# Designing a minibinder for a cupin domain protein

The target is a cupin domain protein from Planctomycetes bacterium Poly30.

Target sequence: MSHFVPESISLSAKLDLVQSLWTPHRIARFDGHQMLLARLRGDFVWHQHDGHDEVFLPLSGSLIVEFEGAEGDTVTEVRVGPGEVLVVPAGTRHRPRTADGSEVTVMLIDPLDVQHTGGVRDELTVDEFPEI

Starting minibinder: DEALEEILLEAYEIAESLLADPEGLSQSDVDTLEGTLYYLKVQLARSSPELKREFGNVGASGSMSPEDAEAALKKAAEIAERARSQ

Modelled complex:
Amino acid sequence: MSHFVPESISLSAKLDLVQSLWTPHRIARFDGHQMLLARLRGDFVWHQHDGHDEVFLPLSGSLIVEFEGAEGDTVTEVRVGPGEVLVVPAGTRHRPRTADGSEVTVMLIDPLDVQHTGGVRDELTVDEFPEI
Amino acid sequence: DEALEEILLEAYEIAESLLADPEGLSQSDVDTLEGTLYYLKVQLARSSPELKREFGNVGASGSMSPEDAEAALKKAAEIAERARSQ
Repeated sequence: MSHFVPESISLSAKLDLVQSLWTPHRIARFDGHQMLLARLRGDFVWHQHDGHDEVFLPLSGSLIVEFEGAEGDTVTEVRVGPGEVLVVPAGTRHRPRTADGSEVTVMLIDPLDVQHTGGVRDELTVDEFPEI
Repeated sequence: DEALEEILLEAYEIAESLLADPEGLSQSDVDTLEGTLYYLKVQLARSSPELKREFGNVGASGSMSPEDAEAALKKAAEIAERARSQ
């Protein structure tokens, strides 16, 4: 067996390769999970992740994540910045946005999609994050 | 779901049309529409093989409910109205 020594990953170097907004790029896989980097600016859409949690780990800037408030038409905001982490539980509707049009760089951590069973692929495109 | 697909497609068409000719849009609206268009494409690519061939090549985790799709449609329409008022 060959000897292998893992190399560190420079987040700043990888972020230089992320040129579009809102499109996460995978930089690493570990234990059935993936580390993604993204550049965010503006308001995203309301959505949720059924079946898994998602980690938001801002690297620069202040991220705001909106959640449904206790009453049906209200919104609760959670601000998370560098040095902080936010875990959004499975099934929780949320909407990321940035403050005052500023840019946020963020690491996202979520599971790899491992639900495939090795069946026939009859689609022409692959539904995966770009790797960098 | 055909009803969800119709809402997503309407929102996509508005967002795509605005970004194709962004004169009159604020930078904030452009940035917002870029994220909206990206996520709508992914959701639509999941709905049919024809749309997957046209749109699919990027991943996203998660999904939009009909309520989420209606909110995205409403936001895109508000941006479009603001652009017409200039």

Every structure and every effect on binding described here comes from computer prediction rather than from a laboratory experiment.

## Two helices and a loop

What happens when G59Q in the binder's loop joins D68V and A71W in helix 4? The mutant is a far poorer predicted binder than the starting design, our baseline, and has no reliable docked position. In the baseline, Gly59 makes a backbone hydrogen bond with the target's Glu128, Asp68 lies against target Trp46 and forms a salt bridge with target Arg93, and Ala71 makes no lasting contact. Valine cannot keep that bridge and tryptophan needs much more room, but no single substitution can be blamed.

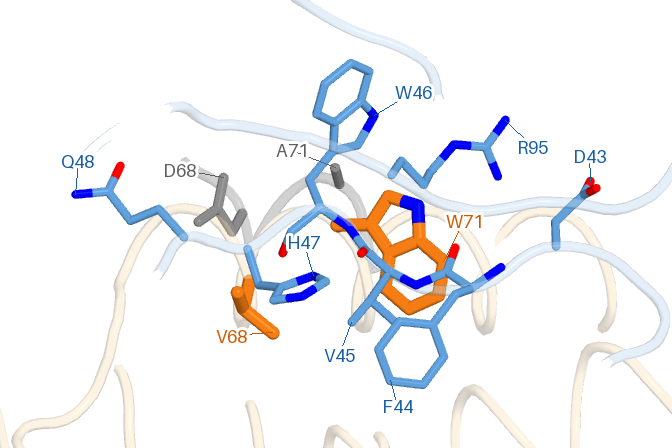
A71W and D68V, with the mutant laid onto the earlier design's pose near target Trp46, His47 and Arg95, showing old side chains in gray, new ones in orange and target residues in blue. These views use one predicted model apiece and draw its polar contacts as dashes; only those that persist from model to model count as bonds in the text.

How does E34L in helix 2 fare? Predicted binding is much poorer. Both glutamate and leucine only graze the target's Leu21 and Trp22, so the contacts do not explain the drop.

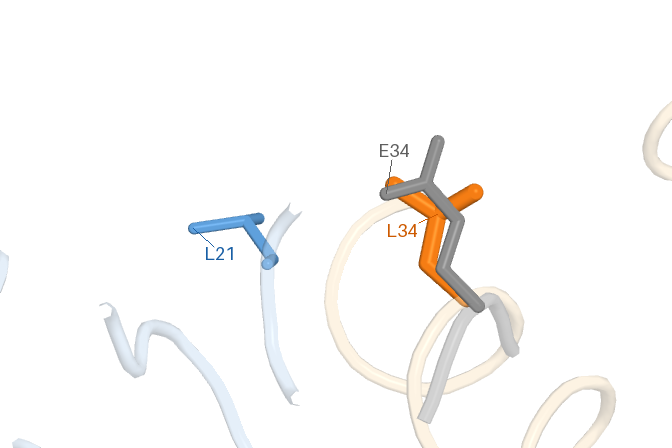
E34L beside target Leu21.

What does the loop substitution G62L do? It gives a far poorer predicted binder, with no dependable placement on the target. The backbone of Gly62 hydrogen-bonds to target His49. Glycine allows close approaches and unusual backbone angles, and leucine may permit neither.

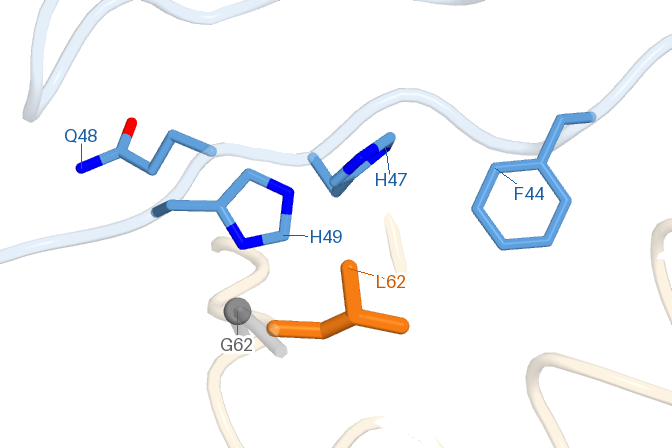
G62L near target His47, Gln48 and His49.

## Around binder positions 31 and 68

What about D31E in helix 2, R53S in helix 3 and G59P in the loop? Together they make a much poorer predicted binder whose position is uncertain. Baseline Asp31 rests against the target's Leu21 and Arg41, forms a salt bridge with that arginine and hydrogen-bonds through the backbone to target Trp22. Binder Arg53 leans on target Leu124. Glutamate keeps the charge but moves it outward, serine has little reach, and proline restricts the backbone that pairs with target Glu128. Any of these could contribute.

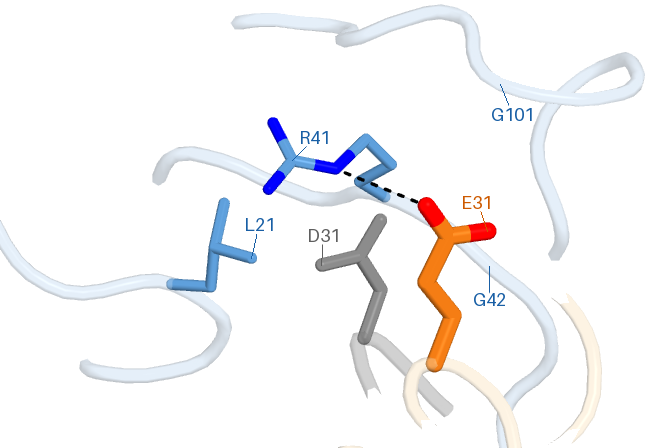
D31E near target Leu21 and Arg41.

How does the binder respond to D31S, E34D and D68S? This mutant is a far poorer predicted binder. Ser31 retains the backbone bond to target Trp22 and still touches target Arg41, while Asp34 only brushes Trp22. Ser68 sits against target Trp46 and hydrogen-bonds to its backbone and to target Arg93. Both salt bridges to these arginines are gone, however, and binder Lys75 now lies near the similarly charged target Arg95. Lost charge pairing is a plausible cause, though the substitutions are not separated here.

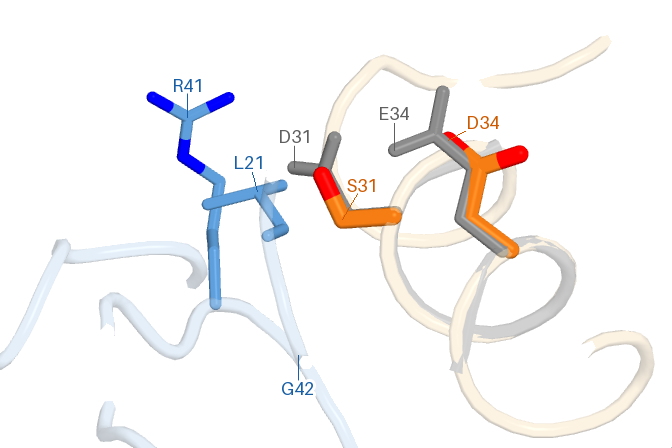
D31S and E34D near target Leu21, Arg41 and Gly42.

What does D68N do alone? The result is a much poorer predicted binder. Asparagine is about the size of aspartate, and it touches the target's Trp46, His47 and Arg93, even hydrogen-bonding to the arginine. Being neutral, it cannot form the salt bridge. This suggests that the charge itself matters, which fits the valine and serine mutants too.

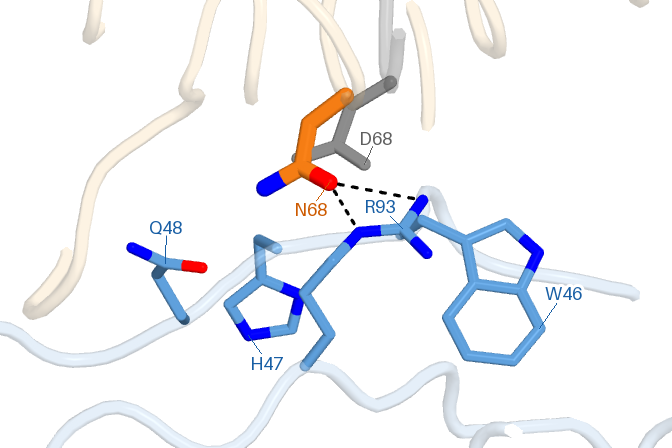
D68N among target Trp46, His47 and Arg93.

And D31V combined with E67Q and D68Y? The mutant is a far poorer predicted binder, and no convincing complex emerges. In helix 4, glutamine removes a negative charge that sat near the target's Glu68, which could be helpful. But valine and tyrosine replace the aspartates paired with target Arg41 and Arg93, so any benefit may be swamped.

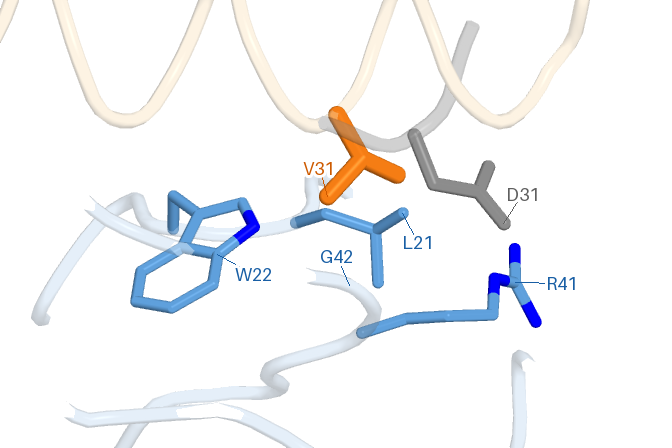
D31V near target Leu21, Trp22 and Arg41.

## The loop and the face of helix 2

What comes of V58P in the loop? Predicted binding is essentially unchanged, and the baseline keeps its valine. Val58 skims the target's Val126, Asp127 and Glu128, and proline skims the last two. This side chain seems to contribute little, and the loop appears to tolerate a rigid residue here.

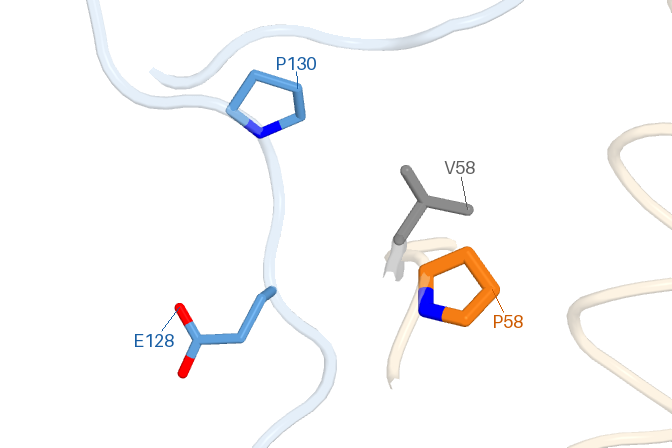
V58P beside target Glu128 and Pro130.

How about T32Q in helix 2? It makes a poorer predicted binder. Thr32 touches target Asp43 and hydrogen-bonds to its backbone, whereas the longer glutamine keeps only the touch. The loop's contacts shift as well: binder Val58 and Ala60 gain backbone hydrogen bonds to target Glu128 and Asp127, respectively, while binder Ser61 and Gly62 lose their bonds to target His49. Threonine's short reach probably suits this close approach to the target's main chain.

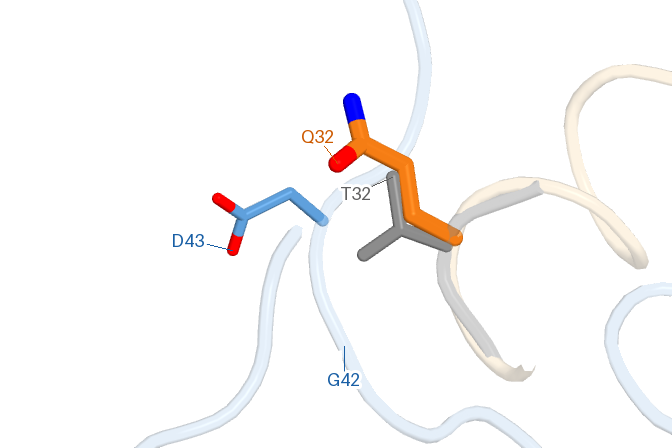
T32Q next to target Gly42 and Asp43.

What is the effect of D31N by itself? This mutant is a poorer predicted binder than the baseline. Asn31 preserves the backbone bond to target Trp22 and still touches target Arg41, but loses the salt bridge and the contact with target Leu21. The negative charge probably matters, and perhaps so does its exact placement, since the mutant carrying glutamate here also fared poorly.

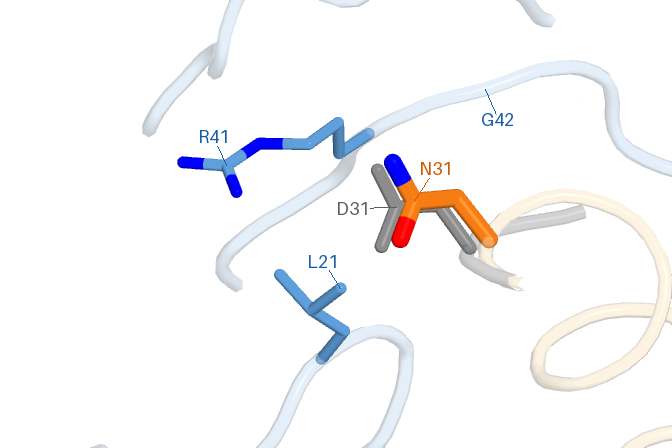
D31N beside target Leu21 and Arg41.

Where does Y38N, also in helix 2, leave the design? It leaves it a poorer predicted binder. The tyrosine ring lies against the target's Thr23 and Pro24, while asparagine makes only glancing contact with target Leu21, Trp22 and Thr23. Aromatic rings pair well with proline, and a small polar side chain likely covers too little of this patch.

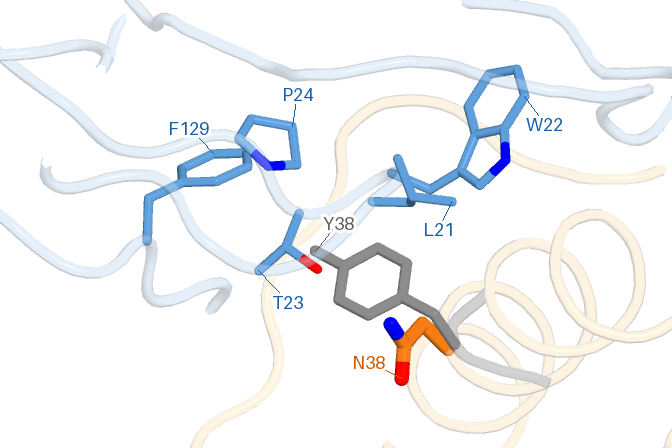
Y38N near target Trp22, Thr23 and Pro24.

What do T32Y, Y39S and E67D do together? They yield a far poorer predicted binder with no settled pose. Baseline Tyr39, in helix 2, nestles against the target's Phe44, Val45 and His47, a surface serine is too small to cover. Tyrosine at 32 brings bulk where threonine bonded to the backbone of target Asp43, and Asp67 keeps a negative charge that previously sat near target Glu68. Their individual effects cannot be told apart.

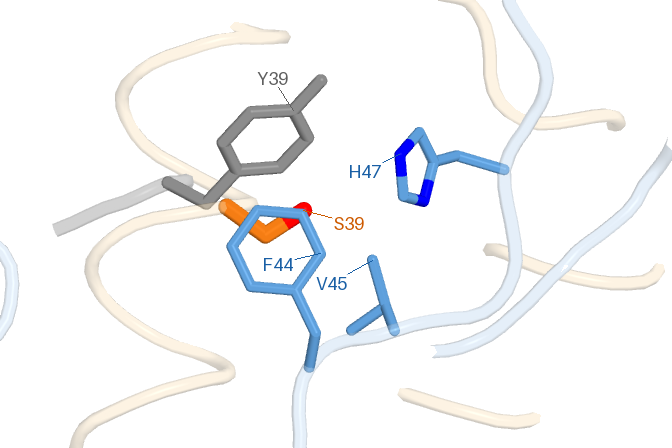
Y39S facing target Phe44, Val45 and His47.

What if D31E comes with V42I in helix 2 and A60F in the loop? Predicted binding is far poorer, and the docking is unreliable. Binder Val42 has no persistent target contact, and binder Ala60 only brushes target Asp127 and Phe129. Glutamate may misplace the charge meant for target Arg41, or phenylalanine may crowd the loop. Because D31E is again accompanied, its role remains uncertain.

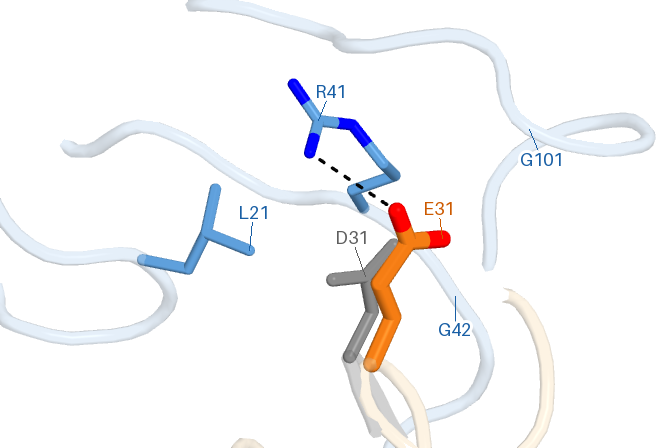
D31E near target Leu21, Arg41 and Gly42.

How does G35M in helix 2 turn out? It is a much poorer predicted binder, lacking any trustworthy pose. Gly35 makes only faint contact with the target's Trp22 and Phe44. Methionine usually suits both helices and aromatic neighbours, so the likely problem is space: having no side chain may let the helix lie close to the target.

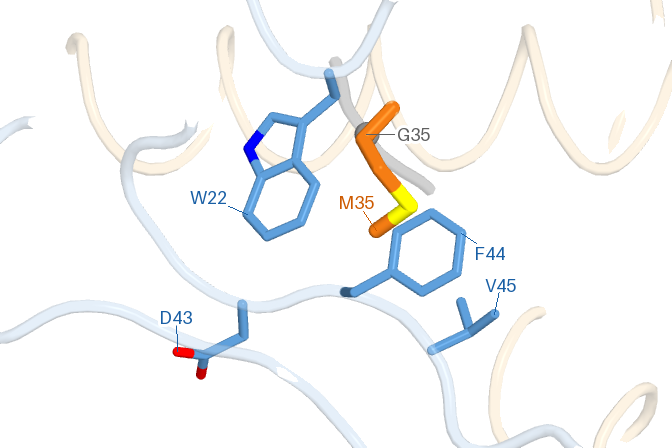
G35M facing target Trp22 and Phe44.

## Helix 4 and the margins of the interface

What happens with E67K? The mutant is a better predicted binder and becomes the baseline. Glu67 placed a negative charge near the target's Glu68, and lysine forms a salt bridge with it instead. Lys67 also lies against the positively charged target Arg93, but turning repulsion into attraction apparently outweighs that cost. Neither glutamine nor aspartate, tried here only in combinations, could offer this pairing.

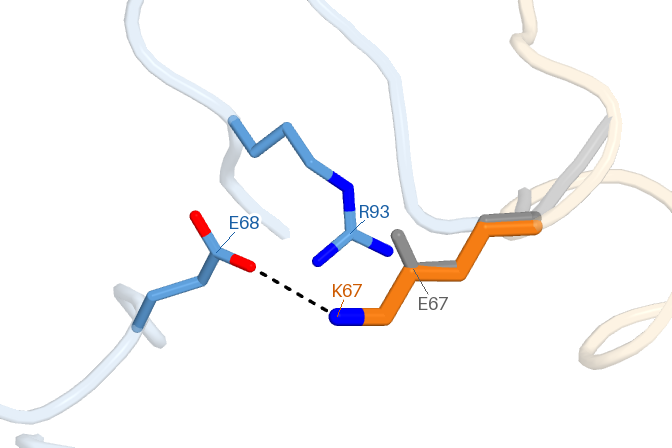
E67K with target Glu68 and Arg93.

With Lys67 in place, what do S28H in helix 2 and P66L and K75R in helix 4 do? They give a better predicted binder, and all three carry forward. Ser28 made no regular contact, whereas histidine reaches target Gly42 and hydrogen-bonds to target Asp43 and Asp100. Neither proline nor leucine at 66 steadily touches the target. Arg75 keeps lysine's salt bridge with target Asp43, though it sits near the positive target Arg95. The histidine's new bonds are an appealing explanation, but no mutant isolates them.

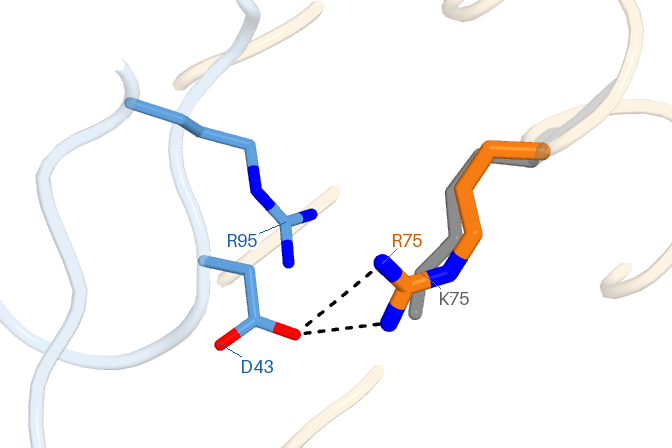
K75R near target Asp43 and Arg95.

What does A60G in the loop do to this baseline? It produces a better predicted binder and is kept. Alanine grazed the target's Asp127 and Phe129, and glycine grazes target Val114 and Phe129. Elsewhere, binder Tyr38 gains contact with target Phe44, while binder Ser61 loses its hydrogen bond to target Asp110 and binder Arg75 loses its bridge to target Asp43. These exchanges do not clearly explain the gain. A smaller, more flexible residue may help the loop settle, which would be consistent with the poor showing of the mutant containing A60F.

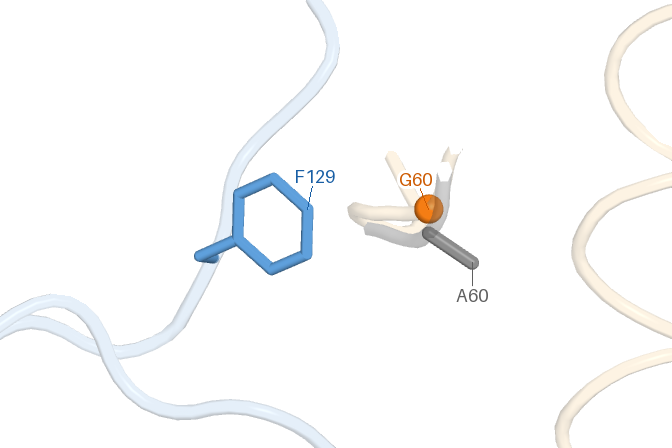
A60G beside target Phe129.

## The resulting complex

The best design carries S28H, A60G, P66L, E67K and K75R. It is a far better predicted binder than the start, with a confidently modelled interface.

Final sequence: DEALEEILLEAYEIAESLLADPEGLSQHDVDTLEGTLYYLKVQLARSSPELKREFGNVGGSGSMSLKDAEAALKRAAEIAERARSQ

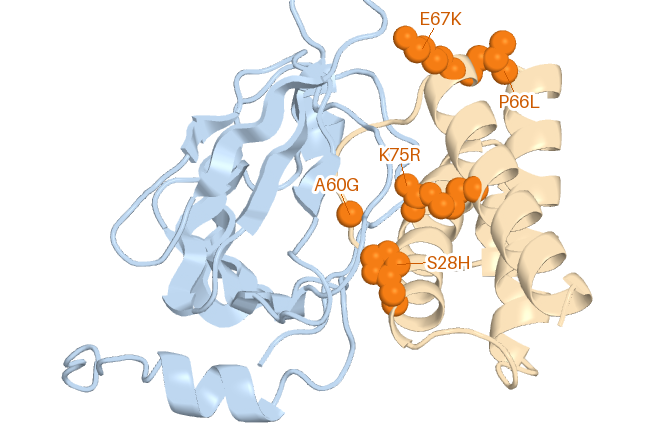
The whole final complex, with the target in pale blue, the binder in pale orange and side chains that differ from the start as orange spheres.

## What this target wants from a binder

The predictions favor charges matched to the target: aspartate at binder position 31 for target Arg41, aspartate at 68 for target Arg93, and lysine at 67 for target Glu68. Avoid neutralizing either aspartate, even with the similarly shaped asparagine, and avoid a negative charge at 67.

Along the binder's helix 2, they favor a short hydrogen-bonding threonine at 32, glycine at 35 and an aromatic ring at 38 over target Thr23 and Pro24. Glutamate is preferred to leucine at 34, and in the final model it bonds to the backbone of target Leu21. Tyr39 covers target Phe44, Val45 and His47, and His28 bonds to target Asp43, although neither position was changed alone.

In the binder's loop, the predictions favor small, flexible residues, particularly glycine at 60 and 62, although proline is tolerated at 58. Preserve the backbone bonds from Gly59 to target Glu128 and from Ser63 to target Gln48, along with the bond from Ser61 to target His49. Avoid adding bulk at 35 or 62, where the absence of a side chain seems to be part of the fit.